# Mutations in a minibinder against a Dielma fastidiosa HAD family phosphatase

This site on a HAD family phosphatase from Dielma fastidiosa poses a mixed chemical problem. Its strands expose aliphatic and aromatic side chains, while nearby loops set aspartates among arginines. A binder must cover the nonpolar surface without stranding charges or hydrogen-bonding groups.

Target sequence: MKSFPTDQIKLAVFDIDDTLLPRGRFALSSPTKKAIHQLHENGIITIPATGRGSYNTPAQIIDVLKPPFLITINGHIILKQNEIIKSAPIDRQVISELYAFCFSHHLSLIYKTRDSYQHVLDANIDKSAKLERTAKEIYGCFLIPPPNFSISLLAKQFHSLVFTKGGDGYDVYGCDADKSFGIELVLKQLNLNWENVLCFGDAENDLTMIQKAGLGVAMGNACGSLKAAADVVCGNAEDDGIADFLNQLFSH

Starting binder, a 63-residue helical minibinder: SEFEREYRFLKNRGLALYRLQGLVVSSLRENGASEELIRKFFASDASNADEMLEAYREIMAEK

Predicted complex (target, then binder):
Amino acid sequence: MKSFPTDQIKLAVFDIDDTLLPRGRFALSSPTKKAIHQLHENGIITIPATGRGSYNTPAQIIDVLKPPFLITINGHIILKQNEIIKSAPIDRQVISELYAFCFSHHLSLIYKTRDSYQHVLDANIDKSAKLERTAKEIYGCFLIPPPNFSISLLAKQFHSLVFTKGGDGYDVYGCDADKSFGIELVLKQLNLNWENVLCFGDAENDLTMIQKAGLGVAMGNACGSLKAAADVVCGNAEDDGIADFLNQLFSH
Amino acid sequence: SEFEREYRFLKNRGLALYRLQGLVVSSLRENGASEELIRKFFASDASNADEMLEAYREIMAEK
């Protein structure tokens, strides 16, 4: 690995799933925890940038990163010291139209609210009861199409939404709320620039932050588009790729 | 329970494990689980959807 001037790095931003936590794990490995501690010893702030809500982020992530900021729900909600400093729900009309589409095309639908995930639409769910639960502000959702459904049908109708595949379903968020916009707000709060940022990610919702970071790192398990855009590709999450990369970057 | 039927349905539809985890945590909170119990859930050694539902049941019985 070519040398990188590590004294410029002041903020490290991590995606959680398939980045800090390999598939099927809810706890950080010992090598990863040690590497994060090393970042702290070098005066580097560590924060997560995730599609998860804060309310279902594993506590160990917070305990280990000790983040002054959390970028959650793909940038729709940002916290500073446990206080919300950005709250950008998806437009209520867009949510209403998405619900109607999912109902008519038999998609399962789960909303992300300020404080919970809500399963609102399925063959076995009473529509009236779920509509009452959707009175809350909605910041994102998961959807699961039926077999042979074309996601392009949704993308063509919902220009303000982004659909990121994960398993047989999709994570859905607003195109004007992404992790990079969340990082920009944090940078302003810290009086830092993108040149000071080290980022790790694995999926298409990480693309913009990886491209903008002074050092953008794609996981070995990342999608091809992210690997192509990153400055470096490290090892797989399940093989402690972050820890190996950071140990090399900060050796000596 | 109604949550367990919804969970199995979503699992069978292929919802990713970390997304199922989010639903479990939301259900635990709605049913009054303390933050101590939520931390216990995250600390469980569940590594698949069936084990995660079992961990849910244990927490629900404990609260």

All structures and rankings are computed, reflecting predicted interface quality without experimental support. Each candidate carries binder mutations made in the reference, the best-ranked design up to that point.

## L15R and R19L

With L15R and R19L, the candidate ranks far worse than the starting binder. Loop residue 15 leaves the target's Ile110 and Ile144, its arginine pairing with target Asp18 close to the like-charged Arg23. In helix 2, Leu19 finds nonpolar partners but lacks the arginine's hydrogen bond to the target's Gly166 backbone. Either loss may contribute.

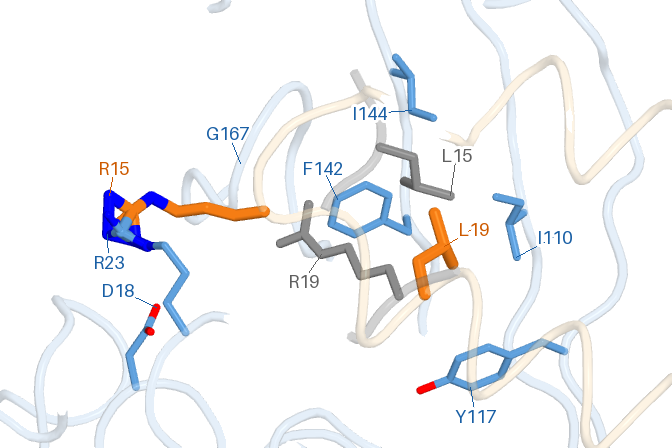
L15R and R19L near target Asp18, Arg23, Ile110 and Phe142, with old side chains gray, new ones orange and target residues blue. Here and below, any dashes link polar atoms that lie close in one sampled model; the text counts only contacts that most of the models share.

## G22A, S26A and E30Q

The helix 2 mutations G22A, S26A and E30Q rank far worse, yielding no reliable binding mode. In the reference, binder Ser26 hydrogen-bonds to the target's Tyr117 backbone and binder Glu30 to target Gln118. Alanine lacks the necessary hydroxyl, and a methyl at position 22 might crowd target Asn56 and Tyr117.

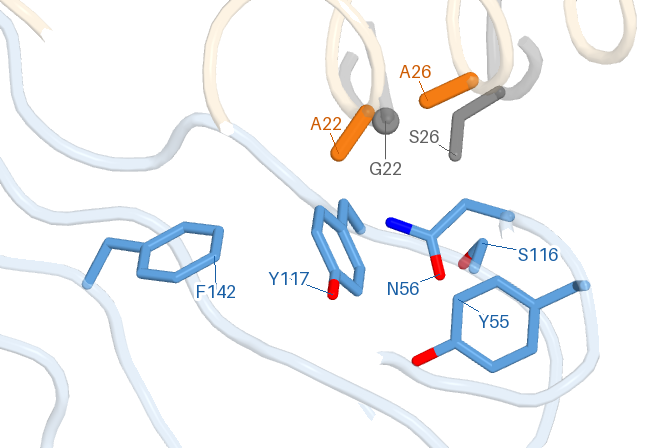
S26A and G22A near target Asn56, Ser116 and Tyr117.

## F9W, S26A and F42Y

Combining F9W, S26A and F42Y gives a far worse rank and an uncertain placement. The enlarged aromatics replace Phe9 in helix 1, which lies against target Asp122, and Phe42 in helix 3, which covers target Asn56, Thr57 and Pro58. The recurrence of S26A casts suspicion on the lost hydroxyl without isolating it.

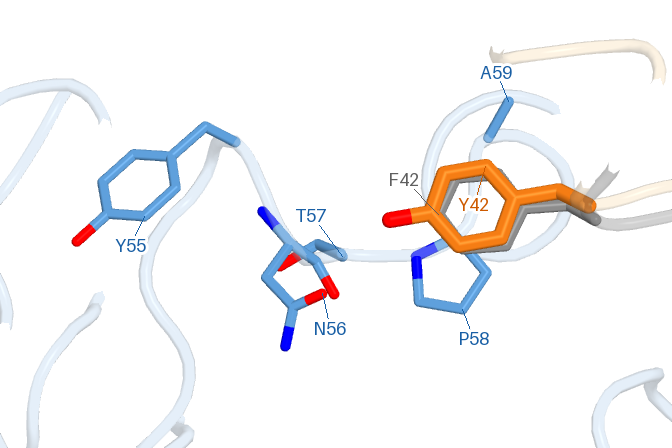
F42Y beside target Asn56, Thr57 and Pro58.

## R13K and R19Y

R13K and R19Y together rank better and become the reference. Lys13 in helix 1 preserves the hydrogen bond to target Ser108 and the salt bridge to Asp122, though it releases Ile144. Binder Tyr19 still contacts target Phe142 and exchanges the Gly166 backbone bond for one to Asp171. A ring tipped with a hydroxyl plausibly suits this border between aromatic and acidic surface.

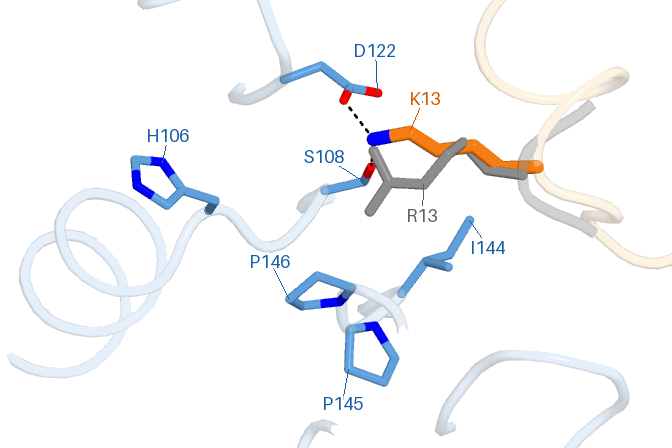
R13K among target Ser108, Asp122 and Ile144.

## K13L, Q21K and L23M

The candidate bearing K13L, Q21K and L23M ranks far worse and cannot be placed with confidence. Leucine cannot reproduce Lys13's polar bonds. In helix 2, lysine puts a positive charge where Gln21 hydrogen-bonds to target Arg52, and flexible methionine replaces a leucine seated on target Ile110 and Tyr117.

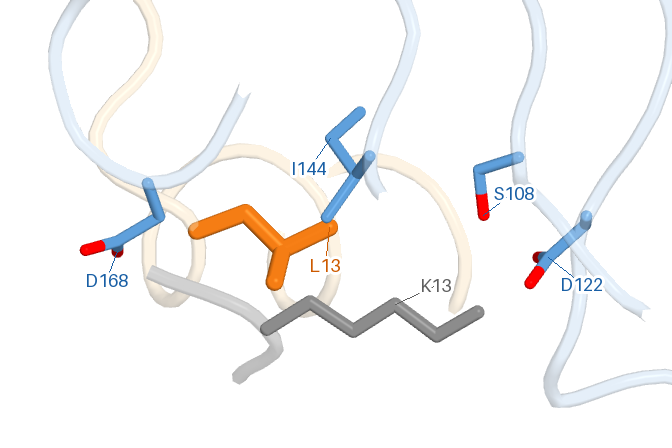
K13L near target Ser108 and Asp122.

## R5L, K13T and E30R

A worse rank follows R5L, K13T and E30R. Binder position 5, in helix 1, makes no lasting target contact with either side chain. Thr13 loses the bonds to target Ser108 and Asp122, presumably because it is short and uncharged, while Arg30 gives up target Gln118 and only grazes Tyr117.

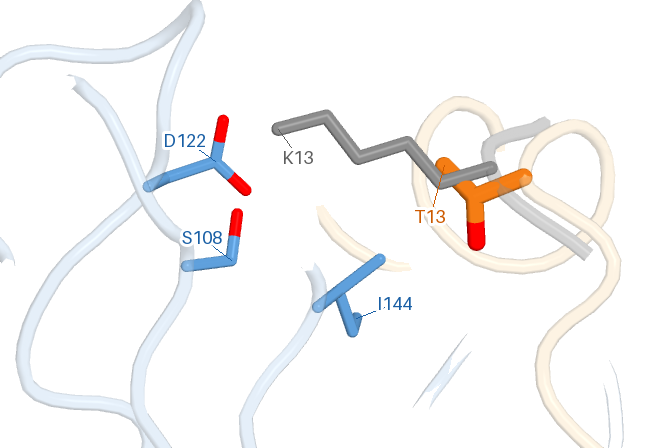
K13T near target Ser108, Asp122 and Ile144.

## L10Q and S26F

L10Q with S26F ranks far worse, and no dependable complex emerges. Glutamine brings a polar amide to where Leu10 of helix 1 rests on target Ile110 and His119. Phenylalanine removes Ser26's hydroxyl and may be too bulky beside target Ser116 and Tyr117.

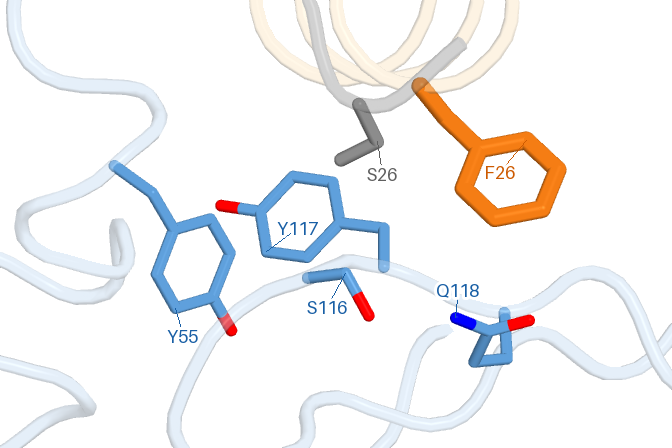
S26F beside target Ser116, Tyr117 and Gln118.

## G14A and S26D

The pair G14A and S26D ranks far worse. Loop residue 14 remains marginal to the interface, and Asp26 holds none of the serine's contacts. The binder shifts, with its Leu10 and Leu15 both leaving target Ile110. A carboxylate seems a poor substitute for the hydroxyl, although alanine could also strain the loop.

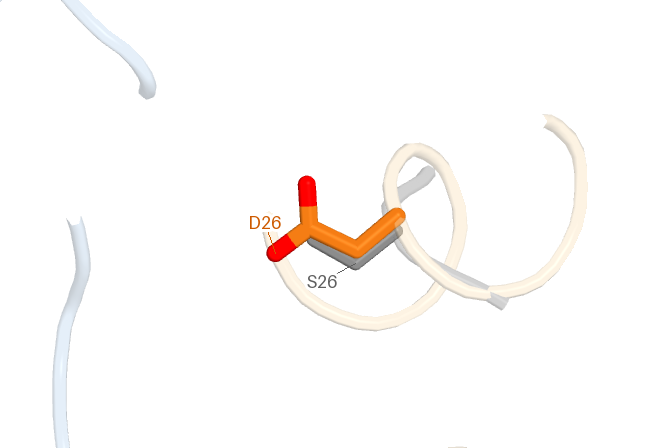
S26D, with the reference binder superimposed on the candidate and no target residue near enough to draw.

## Y18D, Q21A and V25Q

Mutating helix 2 with Y18D, Q21A and V25Q ranks far worse. Binder Tyr18 lies against target Asp17, whereas its aspartate replacement forms a salt bridge with target Arg52 and hydrogen bonds with Asn56 and Tyr117, but sits near Asp17's negative charge. Binder Gln25 also bonds to target Asn56, while Ala21 loses the bond to Arg52. The binder shifts, pulling its Leu10 off target Ile110 and His119, so the new polar bonds apparently fail to offset the losses.

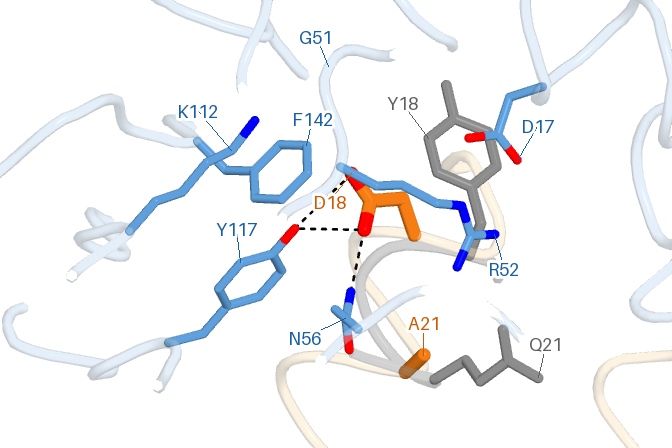
Y18D and Q21A near target Asp17, Arg52, Asn56 and Tyr117.

## A16R and Y18N

Introducing A16R and Y18N ranks better, and both are carried forward. In the binder's loop, Ala16 has no lasting partner, but Arg16 forms a salt bridge with target Asp18 and lies along Gly166 and Gly167, despite the nearby Arg23. Unlike L15R, this reaches the aspartate without sacrificing a leucine. Binder Asn18 adds a hydrogen bond to target Asp17, which probably favors a neutral donor over another acid.

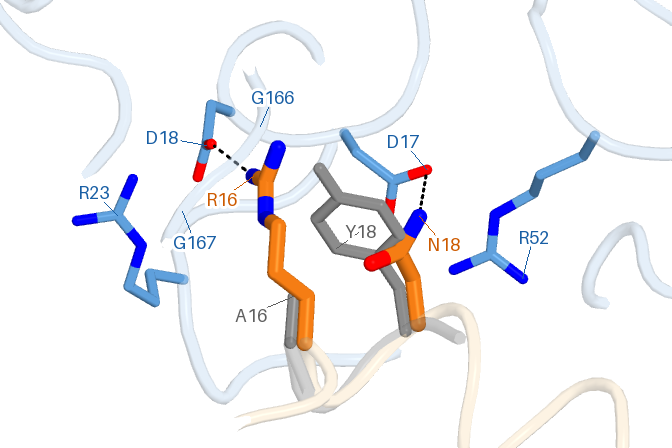
Y18N and A16R near target Asp17, Asp18, Arg23 and Gly167.

## E6S, V24A and D45E

The candidate with E6S, V24A and D45E ranks better and takes over as the reference. In helix 1, position 6 trades a salt bridge with target Arg133 for a hydrogen bond to His119. Binder positions 24 (helix 2) and 45 (a loop) have no persistent target contact before or after. Ser6 is the visible interface change, but indirect effects of the others remain possible.

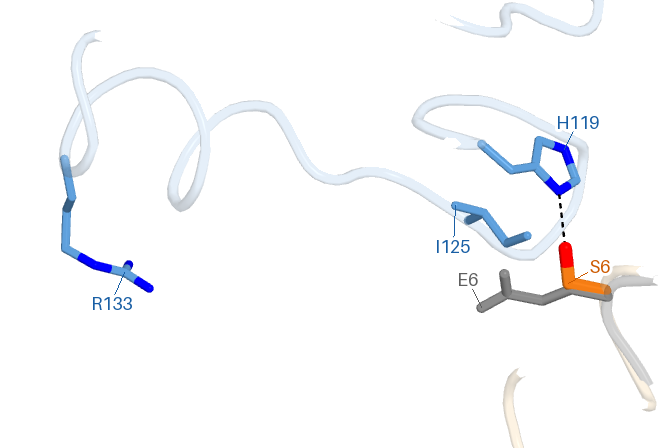
E6S near target His119, Ile125 and Arg133.

## S6N, R29L and A46Q

With S6N, R29L and A46Q, the rank is far worse. Binder Asn6 loses target His119, and Leu29 in helix 2 lacks the arginine's hydrogen bond to the target's Tyr55 backbone. Loop residue 46, previously peripheral, now bonds to target Asp18 and the backbone of Leu21 and Arg23. These bonds belong to a different binding mode, so they do not simply add to the old interface.

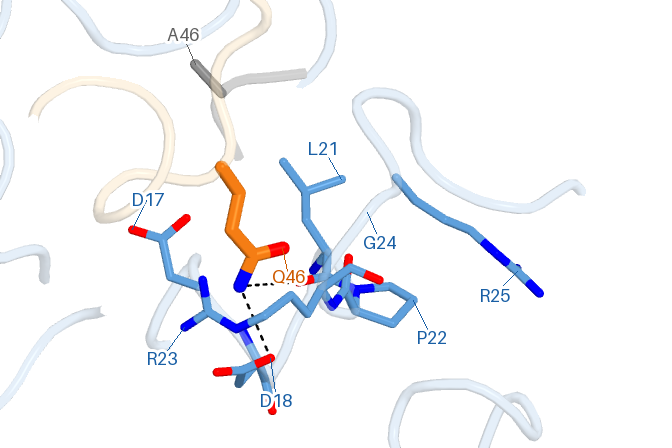
A46Q near target Asp18, Leu21 and Arg23, with the reference binder superimposed on the candidate.

## L23S and A46L

L23S plus A46L ranks far worse. Binder Leu23 spans target Ile110, Tyr117 and Gln118, whereas serine merely brushes Tyr117. Leu46 gains contact with target Phe26, but binder Lys13 loses its bonds to Ser108 and Asp122. Removing nonpolar bulk at position 23 may loosen the neighboring interface.

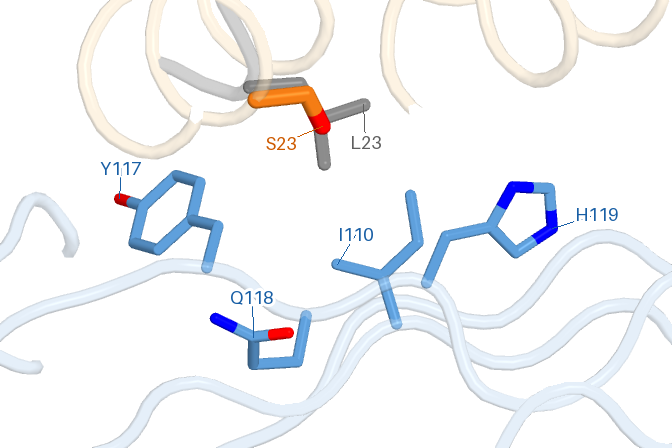
L23S facing target Ile110, Tyr117 and Gln118.

## Q21F and A46L

Pairing Q21F with A46L ranks worse. Both new side chains contact target Phe26, but Phe21 cannot keep the glutamine's hydrogen bond to target Arg52. The binder's Leu10 and Leu15 also lose target Ile110. Extra nonpolar contact at Phe26 appears insufficient to compensate.

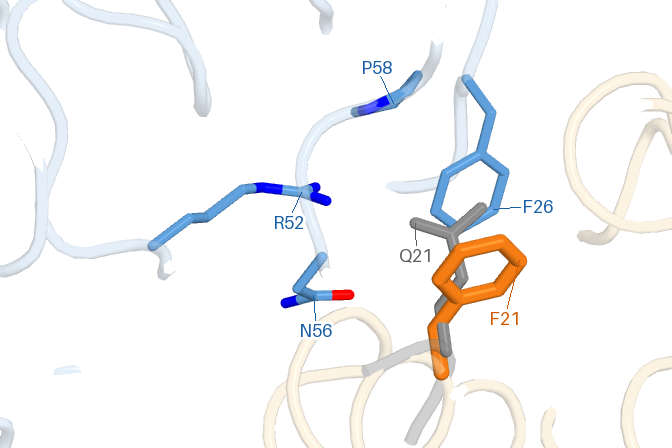
Q21F near target Phe26 and Arg52.

## S6L, V25E and R29I

S6L, V25E and R29I rank far worse, leaving the binder's position unresolved. The aliphatic replacements cannot supply Ser6's hydrogen bond to target His119 or Arg29's to the Tyr55 backbone, and glutamate adds charge where Val25 rests on target Asn56. Their separate effects are unknown.

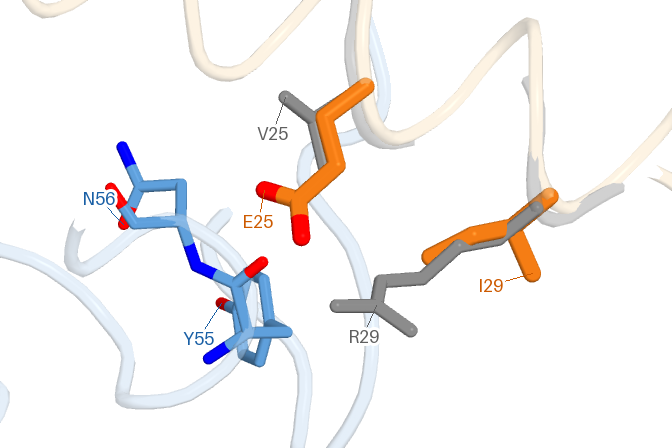
V25E and R29I near target Tyr55 and Asn56.

## Final design

The best design overall carries E6S, R13K, A16R, Y18N, R19Y, V24A and D45E. It ranks far better than the starting binder, and its interface is predicted with confidence.

Final sequence: SEFERSYRFLKNKGLRLNYLQGLAVSSLRENGASEELIRKFFASEASNADEMLEAYREIMAEK

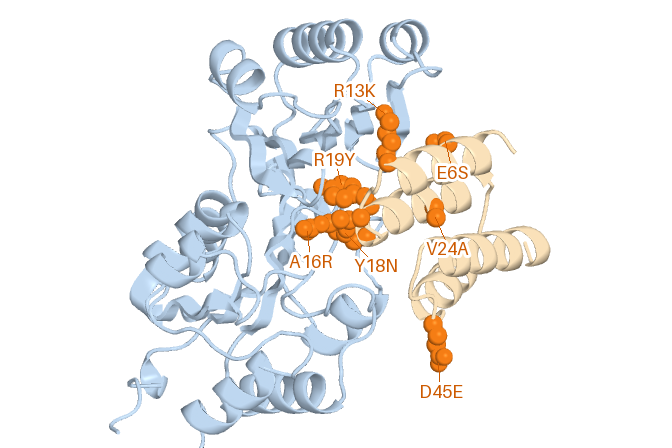
The final complex, with the target pale blue, the binder pale orange and side chains that differ from the start as orange spheres.

## What the predictions favor at this site

Because mutations come in groups, these preferences are inferences. The predictions favor leucines at binder positions 10, 15 and 23, covering target Ile110 and its neighbors. The binder's Leu17 and Met52 on target Phe26, and its Arg39 paired with Asp63, persist but are untested, and Phe42 is retained against the target's Asn56 to Pro58.

Around this nonpolar contact, the target's aspartates suit cations or neutral donors: binder Lys13 for Asp122, Arg16 for Asp18, Asn18 for Asp17 and Tyr19 for Asp171. Small hydroxyl side chains fit at binder positions 6 and 26, bonding to target His119 and the Tyr117 backbone. Binder Gln21, Arg29 and Glu30 supply hydrogen bonds to target Arg52, the Tyr55 backbone and Gln118, respectively.

The predictions argue against making the three leucines polar, replacing Ser26, placing an acid beside target Asp17, or exchanging hydrogen-bonding side chains for nonpolar ones. New contacts appear to help only when the binder stays seated on the target's nonpolar strands.